A histidine sits among leucines on one helix of the target, an HPt domain-containing protein from Cyanophyceae, offering both a ring to lean against and a hydrogen-bonding partner. The binder is a nanobody, numbered sequentially along its chain. All structures and outcomes here are computed, and experiments might disagree.

Target: MLSEHDLQELESTLLPALERHHLRLLAHSLRCLQQAAQGDAAMPAQEGLMAWAHQQPNLAVDPSFIPVLVEQLAKAAVQLEAIGLELHKPPLALEISDLVLWGQQQADQRLGNTLKPPEH

Starting nanobody: EVQLVESGGGLVQAGGFLRLSCELRGSSFSAHYIAWFRQAPGKEREFVAGMFFGFTYSEFVKGRFTISRDNAKSTVYLQMSSLKPEDTAIYFCARESLFSPYNNEFFTIYWGRGTQVTVSS

Co-folded model of the target and the binder:
Amino acid sequence: MLSEHDLQELESTLLPALERHHLRLLAHSLRCLQQAAQGDAAMPAQEGLMAWAHQQPNLAVDPSFIPVLVEQLAKAAVQLEAIGLELHKPPLALEISDLVLWGQQQADQRLGNTLKPPEH
Amino acid sequence: EVQLVESGGGLVQAGGFLRLSCELRGSSFSAHYIAWFRQAPGKEREFVAGMFFGFTYSEFVKGRFTISRDNAKSTVYLQMSSLKPEDTAIYFCARESLFSPYNNEFFTIYWGRGTQVTVSS
Repeated sequence: MLSEHDLQELESTLLPALERHHLRLLAHSLRCLQQAAQGDAAMPAQEGLMAWAHQQPNLAVDPSFIPVLVEQLAKAAVQLEAIGLELHKPPLALEISDLVLWGQQQADQRLGNTLKPPEH
Repeated sequence: EVQLVESGGGLVQAGGFLRLSCELRGSSFSAHYIAWFRQAPGKEREFVAGMFFGFTYSEFVKGRFTISRDNAKSTVYLQMSSLKPEDTAIYFCARESLFSPYNNEFFTIYWGRGTQVTVSS
């Protein structure tokens, strides 16, 4: 779960609402993956994510959500690994400020592309 | 195809209450990835509340709005209280998908048609 500080950092961005929501989902996923890793540097495998999710009190009351969440976390891990490579950081060492920076860079690239003449 | 049908909007005085409903139709899909957004005239859509990582609320509505669900009815609710004129907007429920049509993104948002909430002073 994101802290109030984490949420404030995400919500203070000037990003469009859809891009900000994408960062919010990535940030939630990062915090879950960090917890599931329990200090290991390696990204948790699906079995580890399933075991972690079954131990969470807020998920235990609705276990039908767990497979859906685990699938989303696995997909988020792939994107976080790519972000980590781009920022030269291990994915589980990423911070919310890193995700904000990355999201701003993606938005800036989009604006730069929309200012370029159309190809063809 | 899954459809999202919002209802429960209307005109209400400041300080009043409304309960919005979002029904998921035509799918066996669970209501686990439902969020509420709103859009005031001339502004972009903004996040209001979501339930996919526990219950998350924007700072604008925290303490006043409550999201909940009824899996038997495939319905998600937004209970709105202490309404203010700045809450006036079209409210959309949104289903988020683990599958994205965009390259390098893994989520997609499916929007309902929206329901108008108007709060008068």

That histidine, H21, begins surrounded by binder F37, F47, E96 and F107. Each variant is made from the incumbent, the best design so far.

The first variant pairs F53->L in CDR2 with E96->F in CDR3. F53 lies against target L25, H28, C32 and L69, while E96 hydrogen-bonds to H21 and touches L25. Predicted binding is weaker, and both mutations are dropped. The model cannot place this variant reliably, so its contacts are unknown and neither mutation can be singled out.

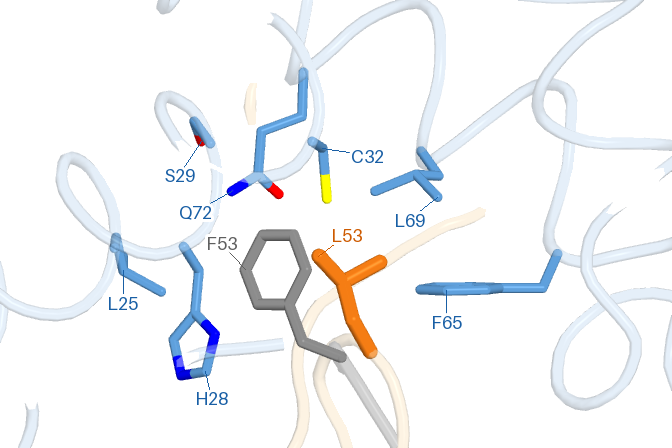
F53->L, laid onto the earlier pose near target L25, H28, C32 and L69, with the old side chain gray, the new one orange and target residues blue. Only one of the repeated predictions is pictured each time, with dashes for its possible hydrogen bonds; only those that persist from model to model count as bonds in the text.

Next come H32->K in CDR1, where the histidine has no lasting target contact, and F53->G, which removes the ring from that same patch. The pair ranks worse and is discarded. Again the placement is uncertain. Glycine may leave the patch uncovered, though the lysine could also matter.

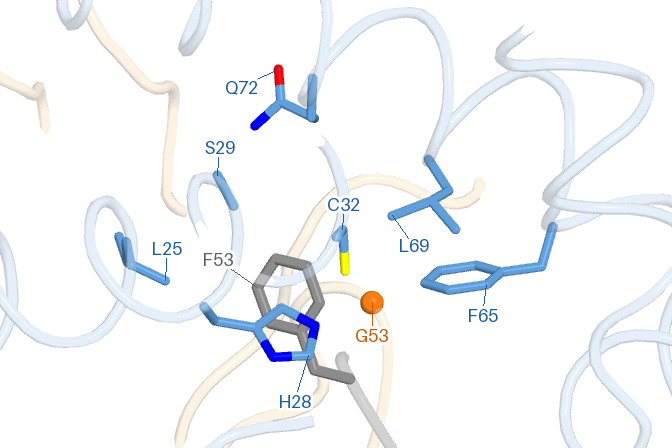
F53->G beside target L25, H28, C32 and L69.

F99->M replaces a CDR3 ring that only grazes target K75. This variant outperforms in silico and becomes the incumbent. The backbone of M99 hydrogen-bonds to target Q79, and binder L98 settles against L25, although binder E59 comes near the like-charged target E4. The flexible side chain probably lets the loop seat more closely.

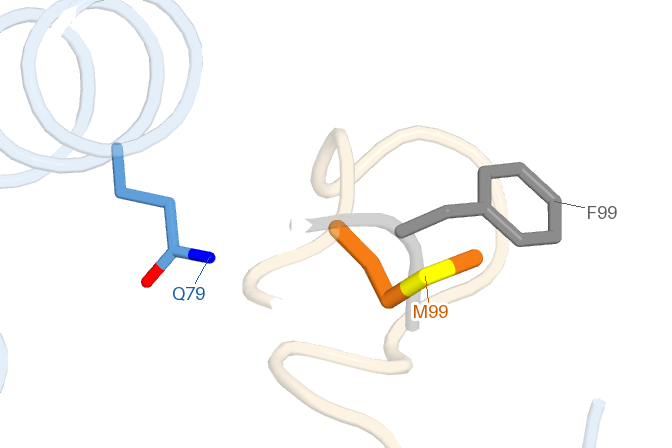
F99->M near target Q79, with the old binder laid onto the new pose.

S97->E, also in CDR3, alters a serine that hydrogen-bonds to target Q72. Predicted binding is stronger, so the mutation stays. E97 forms a salt bridge with target K75, plausibly because it has the reach and charge that serine lacks. Binder F37 gains target L18, M51 gains F65, and F52 trades H21 for Q72.

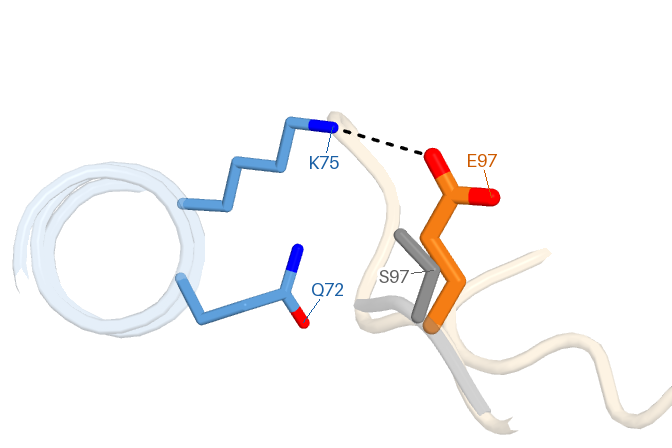
S97->E with target Q72 and K75.

In CDR1, S30 brushes target S64, F65 and V68. With S30->R the design ranks about the same, and serine is retained. The arginine hydrogen-bonds to S64 and rests against F65, but binder Y33, F37 and E44 lose contacts with V68, L18 and A17, respectively. The gains and losses may cancel.

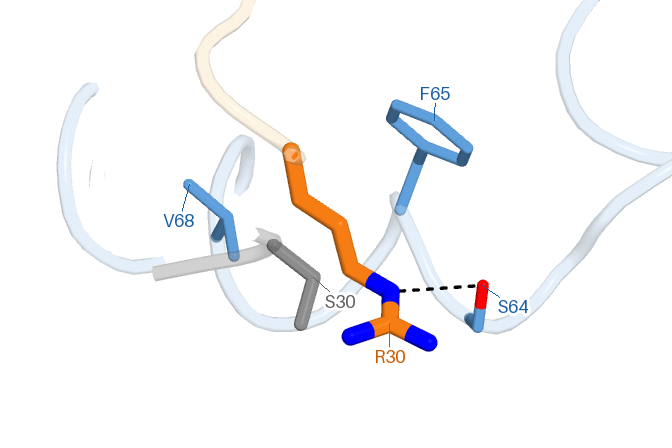
S30->R beside target S64, F65 and V68.

L98->G removes a CDR3 side chain that touches target L25 and A76, at a residue whose backbone hydrogen-bonds to Q72. The variant is far less likely to bind, by the model, and is rejected. Glycine makes no lasting contact, the pose shifts, and the K75 salt bridge and the contacts of M99 and P101 with Q79 disappear. The leucine seems to anchor the loop between target helices.

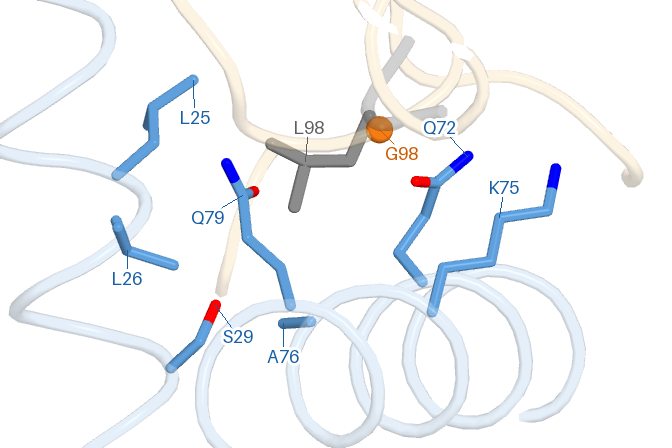
L98->G among target L25, Q72, K75, A76 and Q79.

The same leucine changes in L98->M, alongside Y33->L in CDR1, where the tyrosine covers target V68, L69 and Q72. Together they are expected to help, and both enter the incumbent. L33 keeps V68 and L69. M98 keeps the leucine's contacts and adds H22 and L26, suggesting that a longer, unbranched chain fills this hollow better, though the credit cannot be divided.

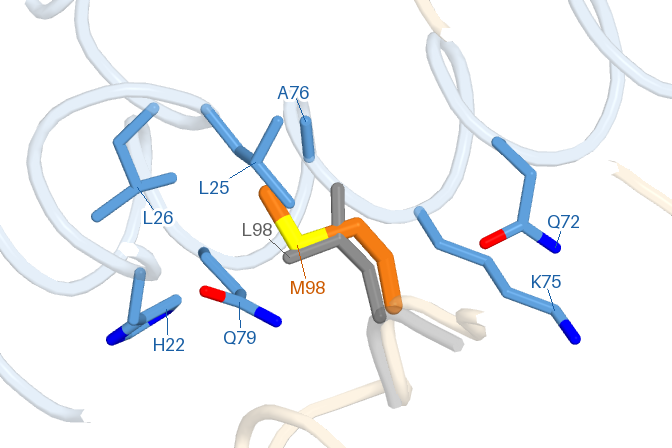
L98->M among target H22, L25, L26, Q72 and A76.

E96->A takes away the carboxylate that hydrogen-bonds to target H21. Predicted binding is far weaker, and glutamate stays. Alanine has no consistent contact, and as the pose moves, binder S30, F37 and E44 let go of S64, L18 and P16. Such scattered losses suggest that E96 helps position the whole nanobody.

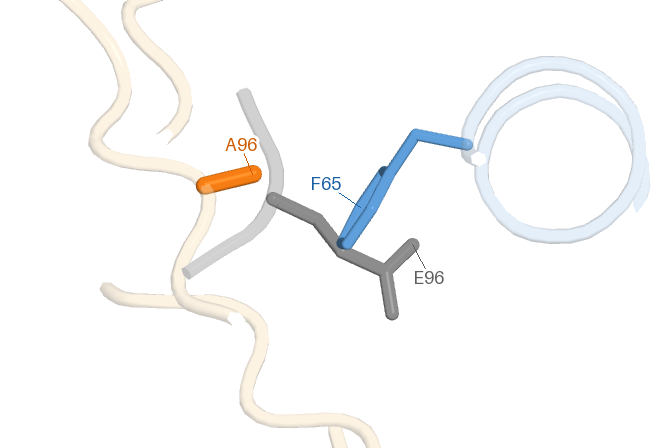
E96->A, with the old binder laid onto the new pose and target F65 drawn.

H32->I changes a residue that skims target F65 and V68, while M98->N replaces the methionine lodged among H22, L25, L26 and A76. The pair underperforms badly in silico and is not kept. I32 only grazes V68. N98 hydrogen-bonds to K75 but gives up the methionine's contacts. A short polar side chain probably suits this hydrophobic hollow poorly, although I32 may contribute.

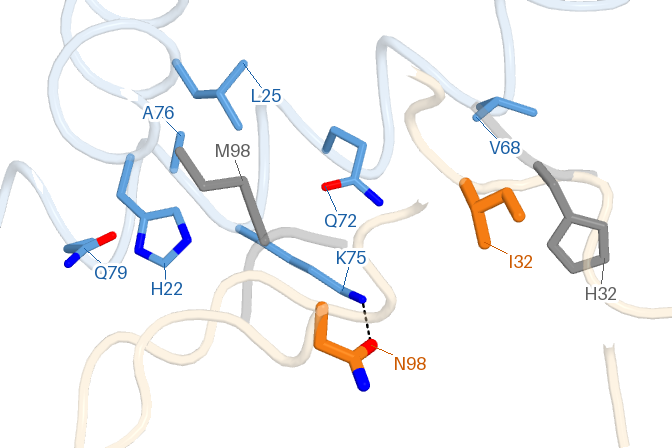
M98->N and H32->I with target H22, L25, V68, K75 and A76.

F53->L returns, now with F107->M in CDR3. In the incumbent, F53 touches target L25, H28, S29, C32, L69 and L73, with a backbone hydrogen bond to N58, and F107 touches H21, H22 and L25. This combination ranks better, and both mutations are carried forward. L53 holds H28, C32 and L73, while M107 holds H22 and L25. Contacts shrink, so they do not explain the gain. The result casts suspicion on E96->F in the first variant, though the background has changed.

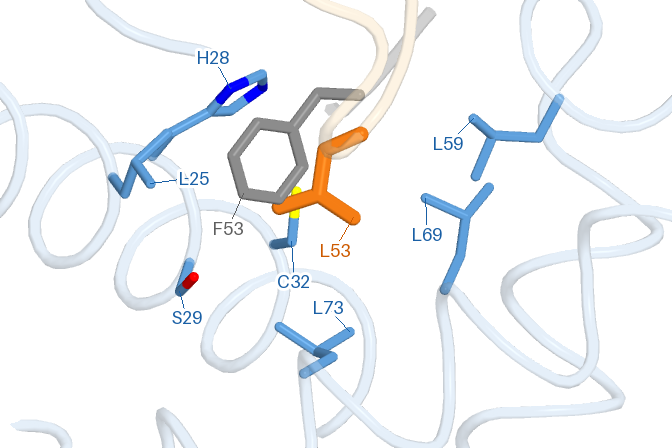
F53->L near target L25, H28, C32, L69 and L73.

F29->L swaps out a CDR1 ring resting on target F65. Predicted binding is essentially unchanged, and the incumbent stands. Leucine still meets F65, as binder N71 now does, so an aromatic ring appears optional here.

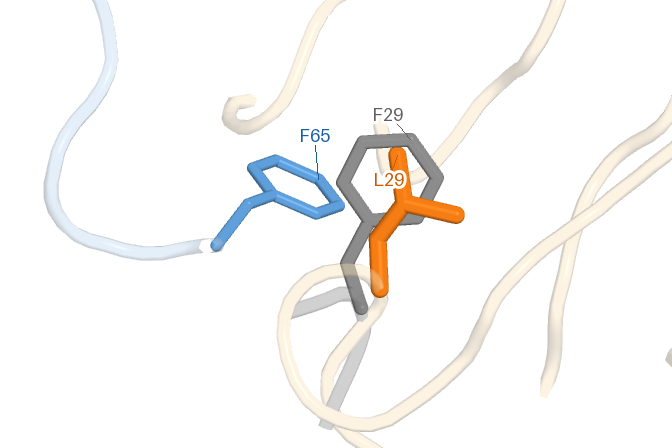
F29->L against target F65.

E96->D shortens the hydrogen-bond partner of target H21 by a methylene. The variant ranks far worse and is set aside. D96 still bonds to H21 and also touches L25, yet binder F29 and S30 lose their hold around F65. The bond alone is evidently not enough: a shorter side chain may make it only by pulling the nanobody out of register.

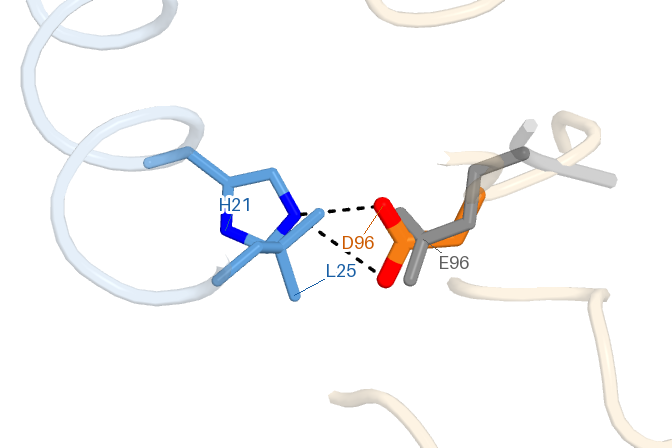
E96->D with target H21 and L25.

T56->D puts a charge on a CDR2 position in marginal contact with target H28. The mutation is expected to hurt, so threonine remains. D56 forms a salt bridge with R24 and a hydrogen bond to H28, but binder F29 and S30 lose F65, and L33 loses L69. The new polar contacts may come at the expense of CDR1 packing.

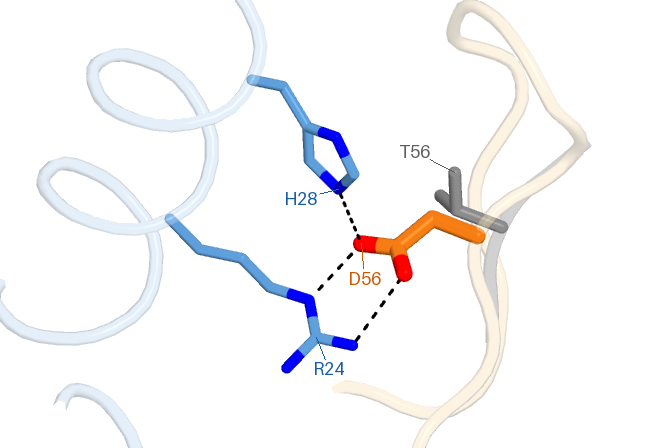
T56->D beside target R24 and H28.

F29->Q replaces the ring on target F65, and F52->Y adds a hydroxyl to a CDR2 ring touching L25 and Q72. By the model, this variant is less likely to bind, and neither mutation is adopted. Y52 hydrogen-bonds to target S29 and exchanges Q72 for H28. Q29 moves to V68, and binder S30 loses S64 and F65. Loosened CDR1 contact is again a possible cause, but either mutation could be responsible.

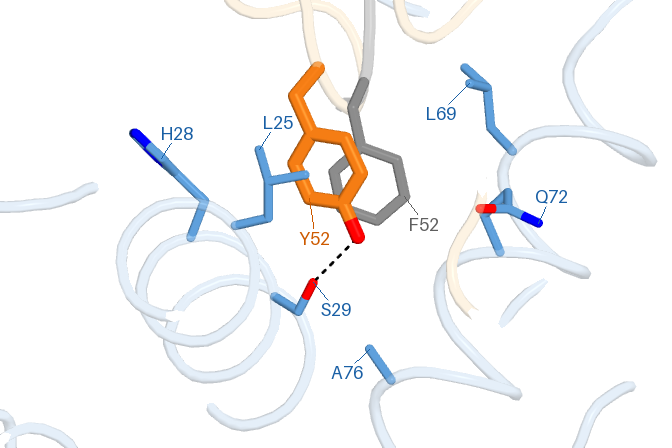
F52->Y among target L25, H28, S29 and Q72.

S30->R is now combined with P101->D in CDR3. The serine currently rests on target S64 and F65, and the proline on V78 and Q79. Predicted binding weakens, leaving the incumbent in place. R30 makes only glancing contact, and D101 has just a backbone hydrogen bond to Q79. Since S30->R was neutral earlier, losing the proline's packing is a plausible cause, though the arginine also sits differently here.

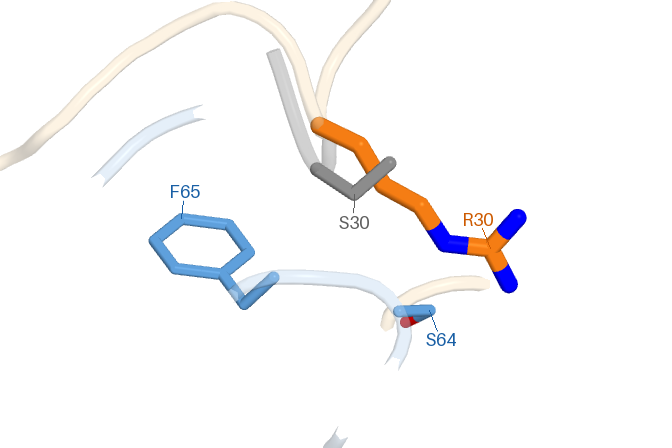
S30->R near target S64 and F65.

F106->Q changes a CDR3 ring that lies against target H22, Q79 and W102 and bonds to Q79 through its backbone. In silico the variant performs about as well as the incumbent, which keeps phenylalanine. The glutamine preserves the H22 and W102 contacts and the backbone bond, which may be why the ring is dispensable.

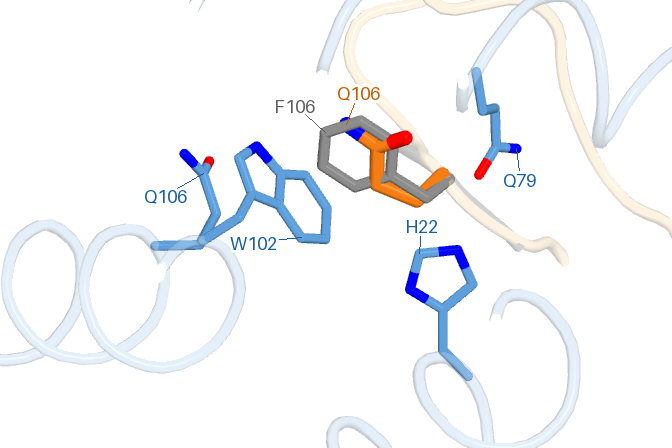
Binder F106->Q with target H22, Q79 and W102.

The best design overall carries Y33->L, F53->L, S97->E, L98->M, F99->M and F107->M. It ranks far better than the start, and its predicted interface is confident.

Final nanobody: EVQLVESGGGLVQAGGFLRLSCELRGSSFSAHLIAWFRQAPGKEREFVAGMFLGFTYSEFVKGRFTISRDNAKSTVYLQMSSLKPEDTAIYFCAREEMMSPYNNEFMTIYWGRGTQVTVSS

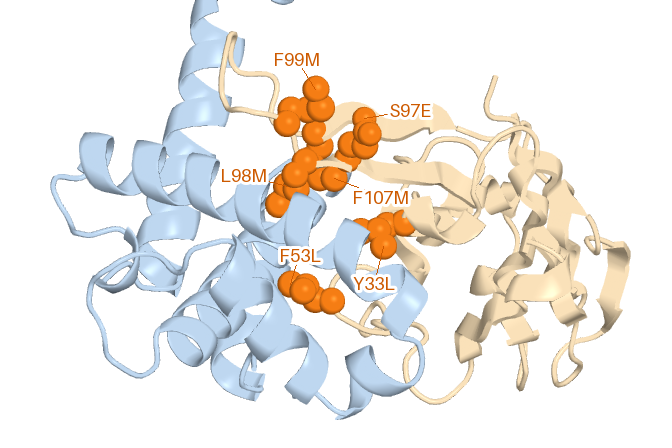
The final complex, with the target pale blue, the binder pale orange and side chains that differ from the start as orange spheres.

Against this target, the predictions favor glutamate at binder position 96, hydrogen-bonded to H21, and a long hydrophobic side chain at 98, filling the hollow of H22, L25, L26 and A76. Methionine at 99 goes with a backbone bond to Q79. Glutamate at 97 is also favored, although its salt bridge to K75 is not evident in the final interface. Around this core, the preferred surface is largely nonpolar: binder L33 on V68 and L69, F52 on L25, L53 on H28, C32 and L73, P101 on V78 and Q79, and M107 on H22 and L25. Position 29 accepts phenylalanine or leucine against F65, and 106 tolerates glutamine.

The predictions argue against shortening or removing the acid at 96, and against glycine or, less certainly, asparagine at 98. They also discourage adding salt bridges or hydrogen bonds, as with D56, when these cost CDR1 its contact with target F65.